Designing a nanobody against an Asp23/Gls24 family protein

A phenylalanine sits on a helix of our target, with a leucine beside it and glutamates close by. The target is an Asp23/Gls24 family envelope stress response protein from Cytobacillus, possibly a single domain of it, and our binder is a nanobody. Every structure and every change in binding here comes from computation, not measurement.

The target sequence: MRLLDYSNPETKKVTKYIISSIVESNIKYVANSEDEQERITLLKKSSDDVSIFFFEDYIYITAKLSVYAYKGLITDLLIIQKQVMEEIRLFTGLICEGVNLQIEKCMLMAGEKKKDA

The starting nanobody: QVQLVESGGGSVQAGGSLRLSCAASGNVSSLFAMGWFRQGPGKEREGVASIFTKFGFTYYTDSVKGRFTISQDNAKNTIYLQMNSLKPEDTAMYFCAGSIYTRAFKLDPGAVNYWGRGTQVTVSS

Structure prediction before any mutation:
């Protein structure tokens, strides 16, 4: 399947699904250890939070996120960016030149007292 | 929760063929990837082949490229491993694997959520 044929609506759908799946999977893998705590999520928990821009043979991704503030948040976001870019190349063959993880909502972790954070 | 059941293992002479099957049951729609790992005597478990189940993309470790083919029948929630031109070094316990993470597609065992019990493949010279 050639994912660069954007005159084909099925190819466009498949590409969006694959890239959105890669983004969601890496968020879970990196930041959401165990099922019980979602420290980083897509804003609406939807592929609509993931936008893909194509320019020649390159792609750029924007993902809108809701996050909790925690120690290691920035480090985890950087790891997610790197892994998403790597997997996009593996699945699509396209060079992903940027993954913009856009924080739309930031919350404090549940159960933390608000004094030093 | 996903259960994986392998079948099709056995003994064969070098140069022969075998076909493994792995039937998945339970919350199968949660899986992004399924695949095969193997563990030979005294060796670590290594990835063999994987499939991105929604769209059928495949990935293979170098030592099996051109000889092994992973495939699926989505109606039966089953993946297959066709193993041709078998060599004695292919002798191993073969495990079906399932994952909710796209990262498992590149055969990372740390990203596997569900393992089958394994099926033995023995290739005699």
């Amino acid at each position: 399947m050639r994912l660069l044929d954007y005159s084909n609506p099925e190819t466009k759908k498949v590409t969006k699904y694959i890239i959105s799946s890669i983004v969601e999977s890496n968020i879970k893998y990196v930041a959401n250890s165990e099922d019980e705590q979602e420290r980083i999520t897509l804003l609406k928990k939807s592929s609509d939070d993931v936008s893909i821009f194509f320019f020649e043979d390159y792609i750029y991704i924007t993902a809108k996120l809701s996050v909790y503030a925690y120690k290691g948040l920035i480090t985890d976001l950087l790891i997610i960016q790197k892994q998403v870019m790597e997997e996009i190349r593996l699945f699509t063959g396209l060079i992903c030149e940027g993954v913009n993880l856009q924080i739309e909502k930031c919350m404090l972790m549940a159960g933390e007292k608000k004094k030093d954070a | 929760q996903v259960q994986l059941v392998e079948s099709g293992g056995g003994s064969v002479q070098a140069g022969g063929s075998l076909r493994l099957s792995c039937a998945a049951s339970g919350n199968v729609s949660s899986l992004f990837a399924m695949g095969w790992f193997r563990q030979g005597p005294g060796k670590e478990r290594e990835g063999v082949a994987s499939i991105f189940t929604k769209f059928g993309f495949t990935y293979y470790t170098d030592s099996v490229k051109g000889r092994f083919t992973i495939s699926q029948d989505n109606a039966k929630n089953t993946i297959y491993l066709q193993m041709n031109s078998l060599k004695p070094e292919d002798t191993a316990m073969y495990f079906c694997a399932g994952s909710i993470y796209t990262r498992a597609f590149k055969l990372d065992p740390g990203a596997v959520n569900y393992w089958g019990r394994g099926t033995q493949v023995t290739v005699s010279s």

Numbering runs sequentially along each chain, with no antibody scheme, so that phenylalanine is target Phe91. At the start, the binder's CDR2 loop lays aromatic rings against target Tyr17, Ile18, Leu90 and Phe91. CDR3 shares the last two and reaches across to target Ser25, Tyr29, Glu86 and Glu87, while CDR1 touches target Ser21.

How does histidine in place of Phe57, in CDR2, change binding? It sharply erodes predicted binding. The phenylalanine rests against target Met1, Ile18 and Phe91, while the mutant cannot be placed reliably. A more polar ring probably suits this greasy patch poorly.

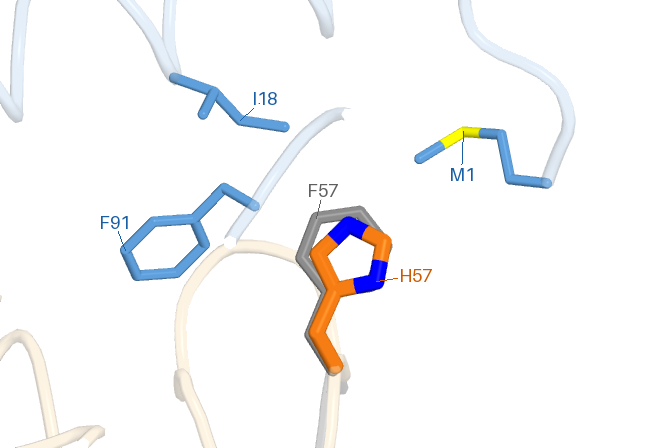
Histidine (orange) in place of Phe57 (gray), laid onto the earlier pose, with target Met1, Ile18 and Phe91 in blue. Here and below, any dashes link polar atoms that lie close in one sampled model; a bond that most other predictions lack is treated as absent in the text.

What does aspartate in place of Phe52, also in CDR2, do to affinity? Predicted affinity falls steeply. Phe52 meets target Phe91 ring to ring, and the mutant finds no convincing fit. Burying a charge against that ring is likely to be costly.

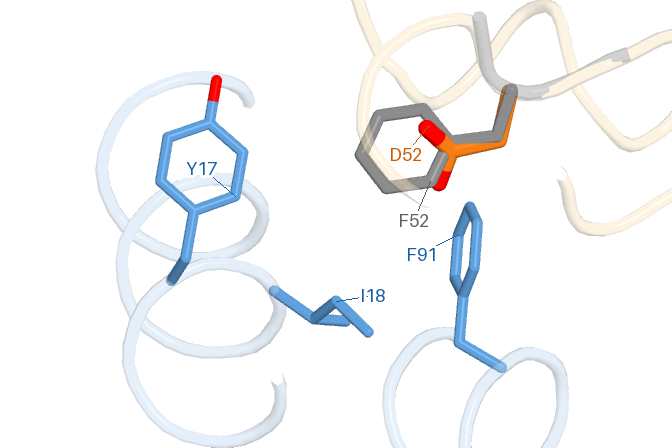
Aspartate in place of Phe52, laid onto the earlier pose, with target Tyr17, Ile18 and Phe91.

Which binds more tightly, the running best or a mutant with tryptophan in place of both Lys54 in CDR2 and Arg103 in CDR3? The running best, by a wide predicted margin. Lys54 has no steady partner, whereas Arg103 lies against target Tyr29 and Gln83. The mutant's placement is uncertain, and we cannot blame either bulky ring alone.

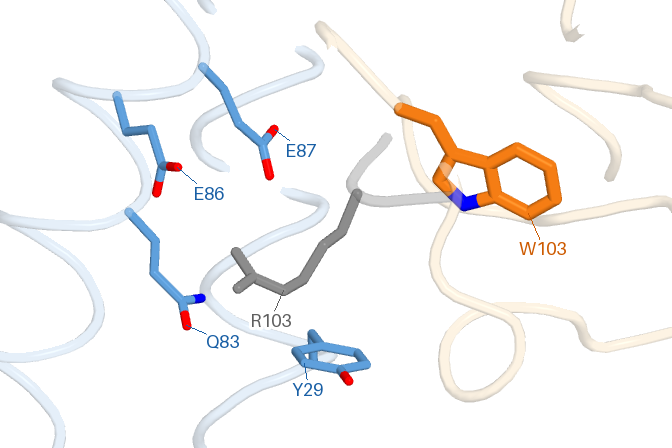
Tryptophan in place of Arg103, laid onto the earlier pose, with target Tyr29, Gln83, Glu86 and Glu87.

Does tyrosine in place of Lys54, with threonine in place of Gly110 in CDR3, damage binding? It does; modelled binding suffers badly. Gly110 only grazes target Tyr29, Lys54 holds nothing steadily, and the mutant has no dependable pose, so the contacts leave this loss unexplained.

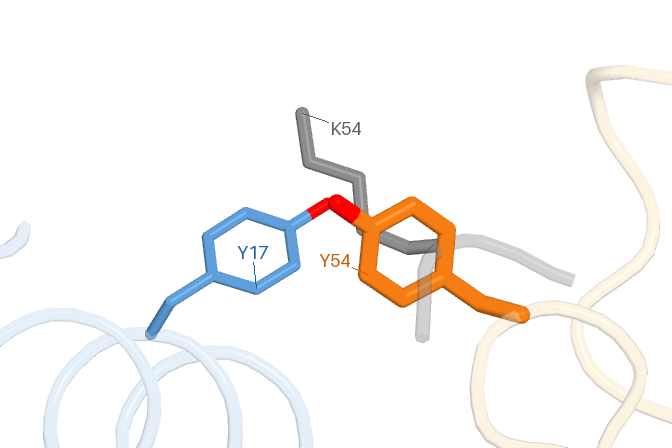
Tyrosine in place of Lys54, with target Tyr17.

What is the verdict on isoleucine in place of Tyr101, in CDR3? Unfavorable, with much weaker binding expected. The tyrosine lies against target Lys28 and Tyr29, and without it no clear arrangement emerges. A compact, branched side chain probably cannot cover the same surface as a broad ring.

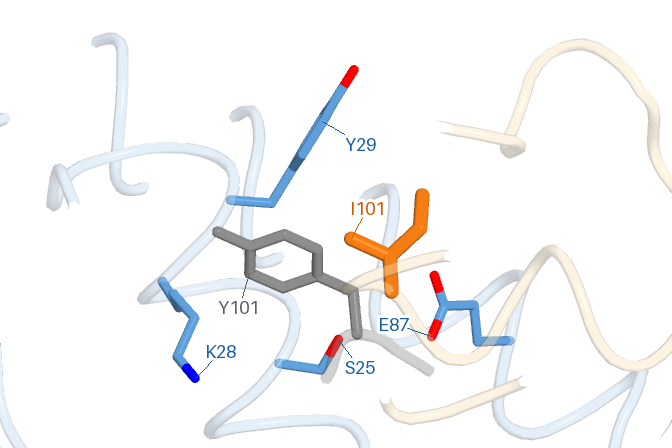
Isoleucine in place of Tyr101, with target Ser25, Lys28, Tyr29 and Glu87.

How does binding respond to leucine in place of both Arg103 and Gly110? It weakens in the prediction. Neither leucine can be located with confidence. Losing the arginine's reach to target Tyr29 and Gln83 may matter, but so may adding bulk where glycine skims that same tyrosine.

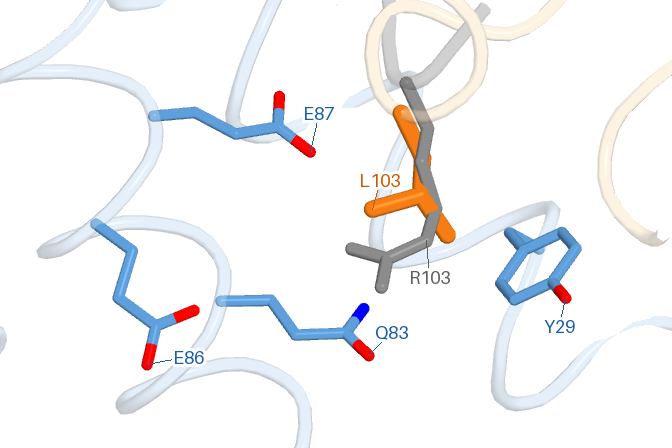
Leucine in place of Arg103, with target Tyr29, Gln83, Glu86 and Glu87.

What happens to affinity with leucine in place of both Phe32, in CDR1, and Phe57? Predicted affinity increases, and this mutant becomes the running best. Phe32 rests on target Ser21, whereas Leu32 just brushes target Ser25. Leu57 gives up target Met1 and only grazes Ile18 and Phe91. These lighter contacts do not explain the gain, and neither mutation can claim it alone, though leucine does keep position 57 nonpolar.

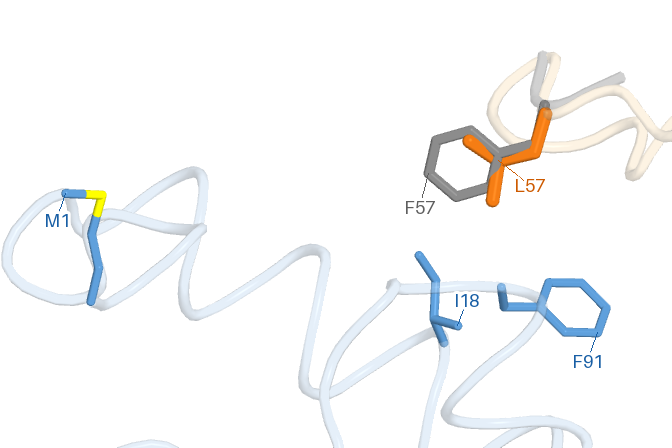
Leucine in place of Phe57, with target Met1, Ile18 and Phe91.

Which holds the target better, this running best or a mutant with tryptophan in place of Phe55, in CDR2, and proline in place of Gly110? The running best is predicted to. Trp55 keeps target Tyr17 and Ile18 but loses Val14, and Pro110 still only skims target Tyr29. Binder Leu57 settles onto target Phe91, while binder Lys54 loses a contact with target Tyr17 that it makes in the running best. Either the larger ring or the stiffer loop could be responsible.

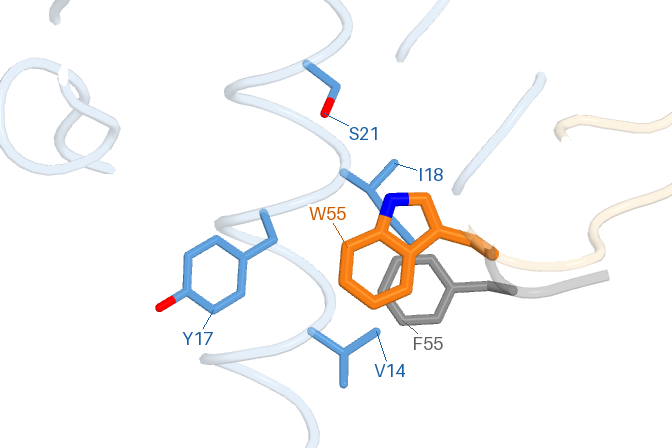
Tryptophan in place of Phe55, with target Val14, Tyr17, Ile18 and Ser21.

Does serine in place of Thr102, in CDR3, hurt binding? Yes, predicted binding suffers greatly. Serine keeps the hydrogen bonds to target Ser25 and Glu87 and the contact with Phe91, but no longer touches Ile22. In CDR2, Lys54 and Phe55 also let go of target Tyr17 and Val14, respectively. Threonine's extra methyl group seems to supply packing that the hydroxyl cannot.

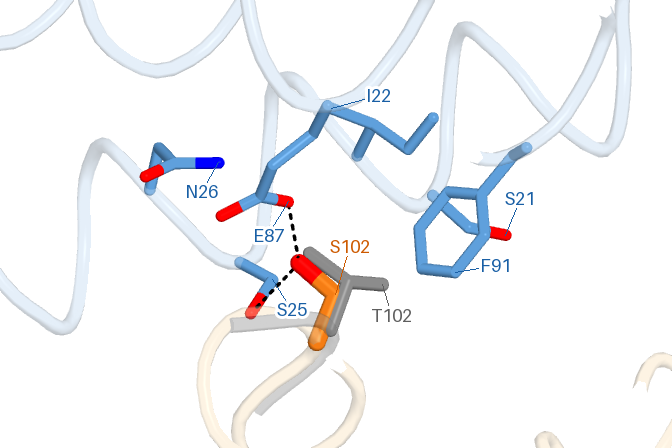
Serine in place of Thr102, with target Ile22, Ser25, Glu87 and Phe91.

How should we judge valine in place of Ala111, in CDR3? Unfavorably: computed binding is far weaker. Both side chains touch target Tyr29, but binder Lys54 loses target Tyr17. Perhaps the extra bulk nudges the nanobody out of position, though the contacts hardly account for so large a loss.

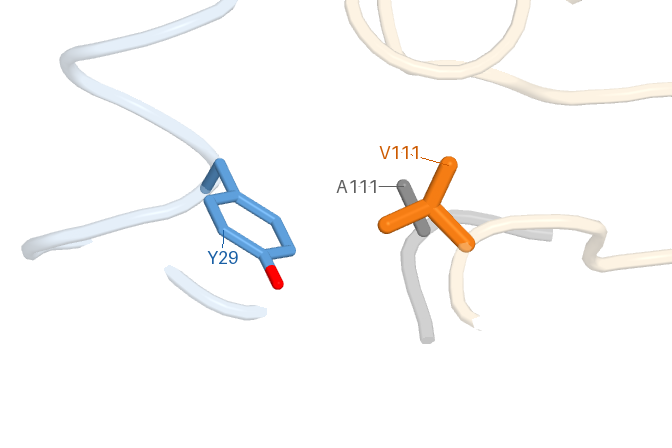
Valine in place of Ala111, with target Tyr29.

What does aspartate in place of Leu57 do to binding? It severely erodes modelled binding. Leucine lightly touches target Ile18 and Phe91, and the aspartate mutant has no trustworthy placement. As with histidine, the likely trouble is a polar group facing a nonpolar surface.

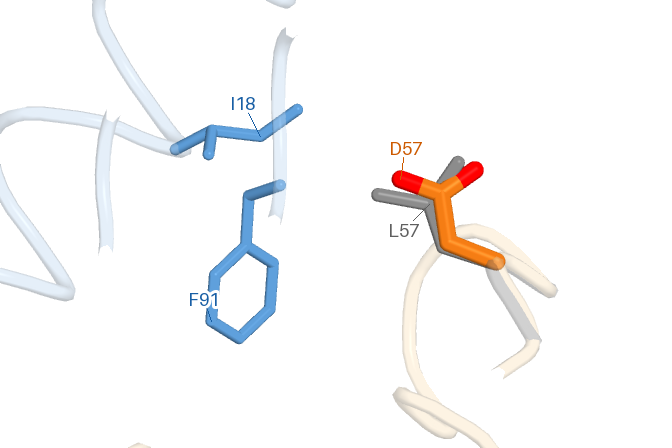
Aspartate in place of Leu57, laid onto the earlier pose, with target Ile18 and Phe91.

Where does affinity go with tyrosine in place of Phe55 and valine in place of Asn113, in CDR3? Far down, the prediction says. Phe55 nestles against target Val14, Tyr17 and Ile18, Asn113 scarcely reaches target Glu34, and the mutant's fit is unresolved. A hydroxyl may be unwelcome in that hydrophobic patch, but we cannot separate its effect from the valine's.

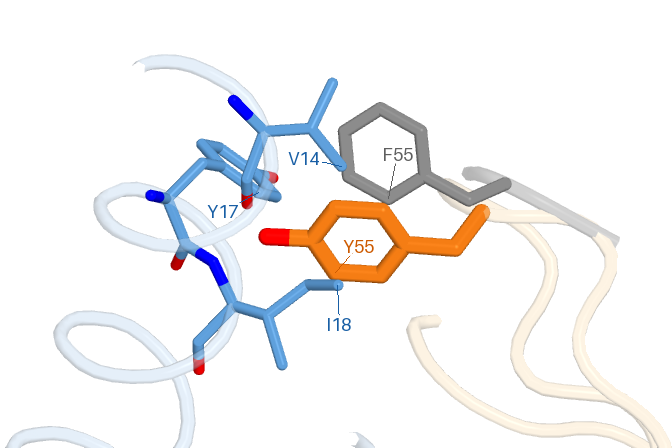
Tyrosine in place of Phe55, laid onto the earlier pose, with target Val14, Tyr17 and Ile18.

Which is the tighter binder, the mutant with lysine in place of Tyr59, in CDR2, or the running best? The running best, and the computed gap is large. Lysine still lies against target Leu90, as tyrosine does, although binder Lys54 loses target Tyr17. A flexible, charged chain is probably a poorer cover for leucine than a flat ring.

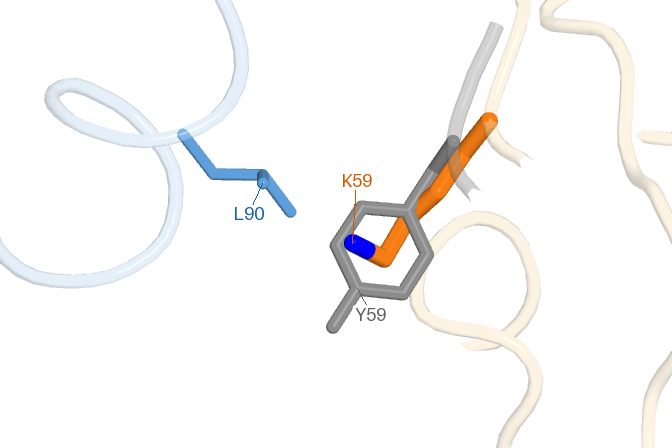
Lysine in place of Tyr59, with target Leu90.

Does leucine in place of Phe105, in CDR3, damage binding? It does not; predicted binding improves, and we carry the mutation forward. The phenylalanine touches target Leu90 and Phe91, the leucine only Phe91. Binder Leu57 now rests on that ring as binder Phe52 leaves it, and binder Lys54 and Phe55 lose target Tyr17 and Val14, respectively. The smaller side chain may let its neighbors fit more comfortably. Notice that the Lys54 contact disappears in a gain too, so it is a weak explanation for the earlier losses.

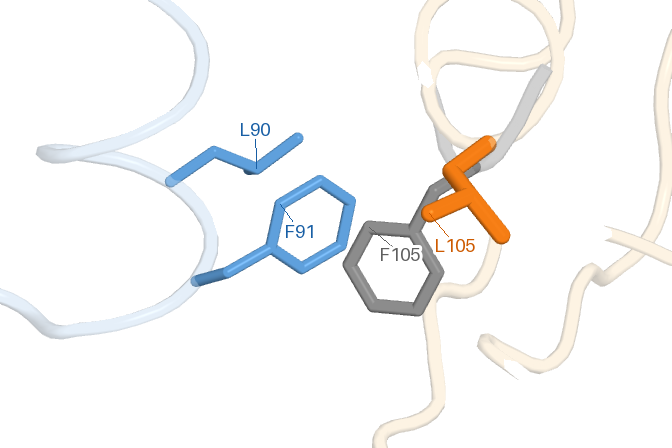
Leucine in place of Phe105, with target Leu90 and Phe91.

What is the verdict on serine in place of Thr102 together with proline in place of Lys106, in CDR3? Unfavorable, with far weaker predicted binding. Thr102 hydrogen-bonds to target Ser25 and Glu87, while Lys106 forms a salt bridge with target Glu86 and leans on Leu90. The mutant yields no reliable pose. Serine is already costly alone, so proline's share is unknown.

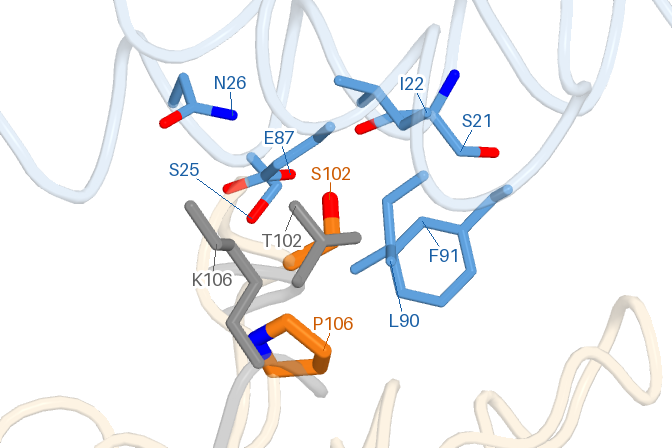
Serine and proline in place of Thr102 and Lys106, laid onto the earlier pose, with target Ile22, Ser25, Glu87 and Leu90.

How do valine in place of Lys106 and asparagine in place of Gly110 change binding? They boost predicted binding, and both join the running best. Valine gives up the salt bridge to target Glu86 but stays against Leu90, and asparagine, like glycine, merely brushes target Tyr29. That salt bridge therefore looks dispensable here, although the contacts do not tell us which mutation brings the gain.

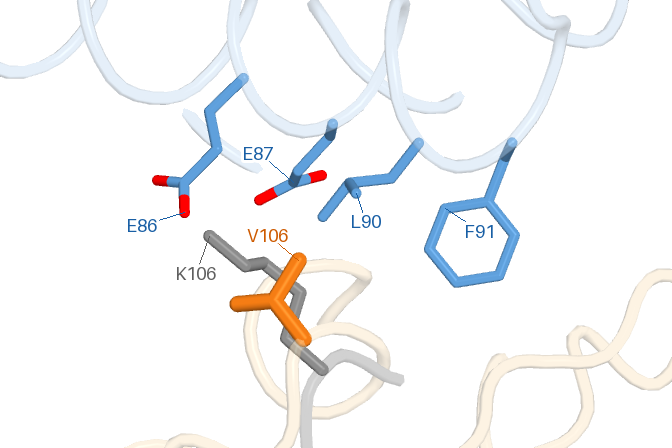
Valine in place of Lys106, with target Glu86, Glu87, Leu90 and Phe91.

What is the effect on affinity of serine in place of Arg103? Computed affinity drops sharply. In the running best, the arginine lies along target Tyr29 and Gln83 and now forms salt bridges with Glu86 and Glu87. Serine keeps target Tyr29 and hydrogen-bonds to Asn26 and Glu87, which apparently cannot replace the lost charge and reach.

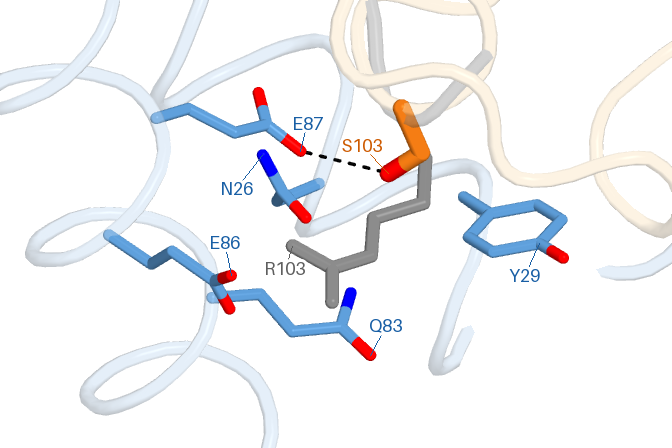
Serine in place of Arg103, with target Asn26, Tyr29, Gln83, Glu86 and Glu87.

Which binds more tightly, the running best or a mutant with tyrosine in place of Leu57 and histidine in place of Arg103? The prediction favors the running best. Tyr57 trades target Phe91 for Ile18, and binder Tyr59 also loses target Phe91. His103 keeps target Tyr29 and Gln83 and hydrogen-bonds to Glu87, but forms neither salt bridge. Either the lost packing or the lost charge pairing could explain the decline.

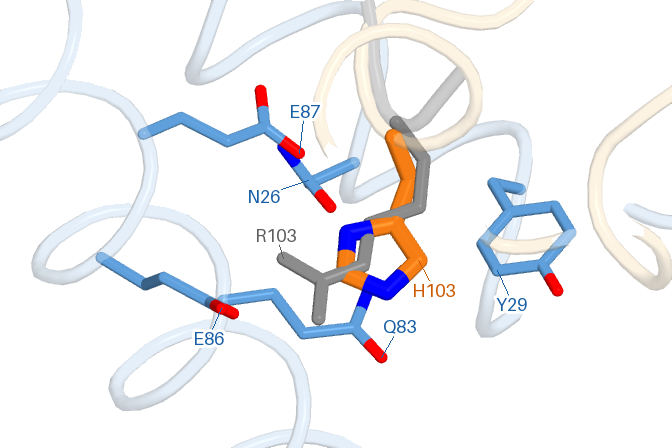
Histidine in place of Arg103, with target Tyr29, Gln83, Glu86 and Glu87.

The best design overall thus carries leucine in place of Phe32, Phe57 and Phe105, valine in place of Lys106, and asparagine in place of Gly110. It is predicted to bind far better than the starting nanobody, and its interface is modelled with confidence.

Its sequence: QVQLVESGGGSVQAGGSLRLSCAASGNVSSLLAMGWFRQGPGKEREGVASIFTKFGLTYYTDSVKGRFTISQDNAKNTIYLQMNSLKPEDTAMYFCAGSIYTRALVLDPNAVNYWGRGTQVTVSS

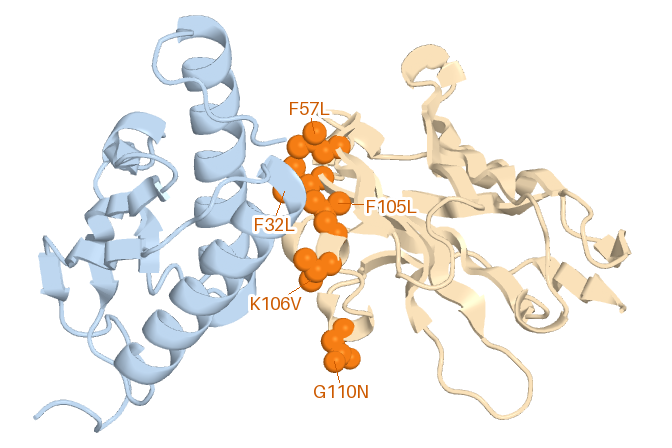
The final complex, with the target pale blue, the binder pale orange and the side chains that differ from the start as orange spheres.

So what does this target want from a binder? Around target Leu90 and Phe91, the predictions favor nonpolar side chains of moderate size, namely binder Leu57, Leu105 and Val106, alongside the ring of Tyr59. Only Leu105 shows its benefit alone, since Leu57 arrives with Leu32 and Val106 with Asn110. Elsewhere they favor keeping the binder's rings: Phe52, now against target Ile22, Phe55 against target Tyr17 and Ile18, and Tyr101 against target Lys28 and Tyr29.

On the polar side, the predictions favor binder Thr102, which combines hydrogen bonds to target Ser25 and Glu87 with packing against Ile22, and the long, positive Arg103, which pairs with target Glu86 and Glu87. They argue against polar or charged replacements at binder positions 52 and 57, lysine at 59, trimming 102 or 103 to serine, and enlarging Ala111 to valine.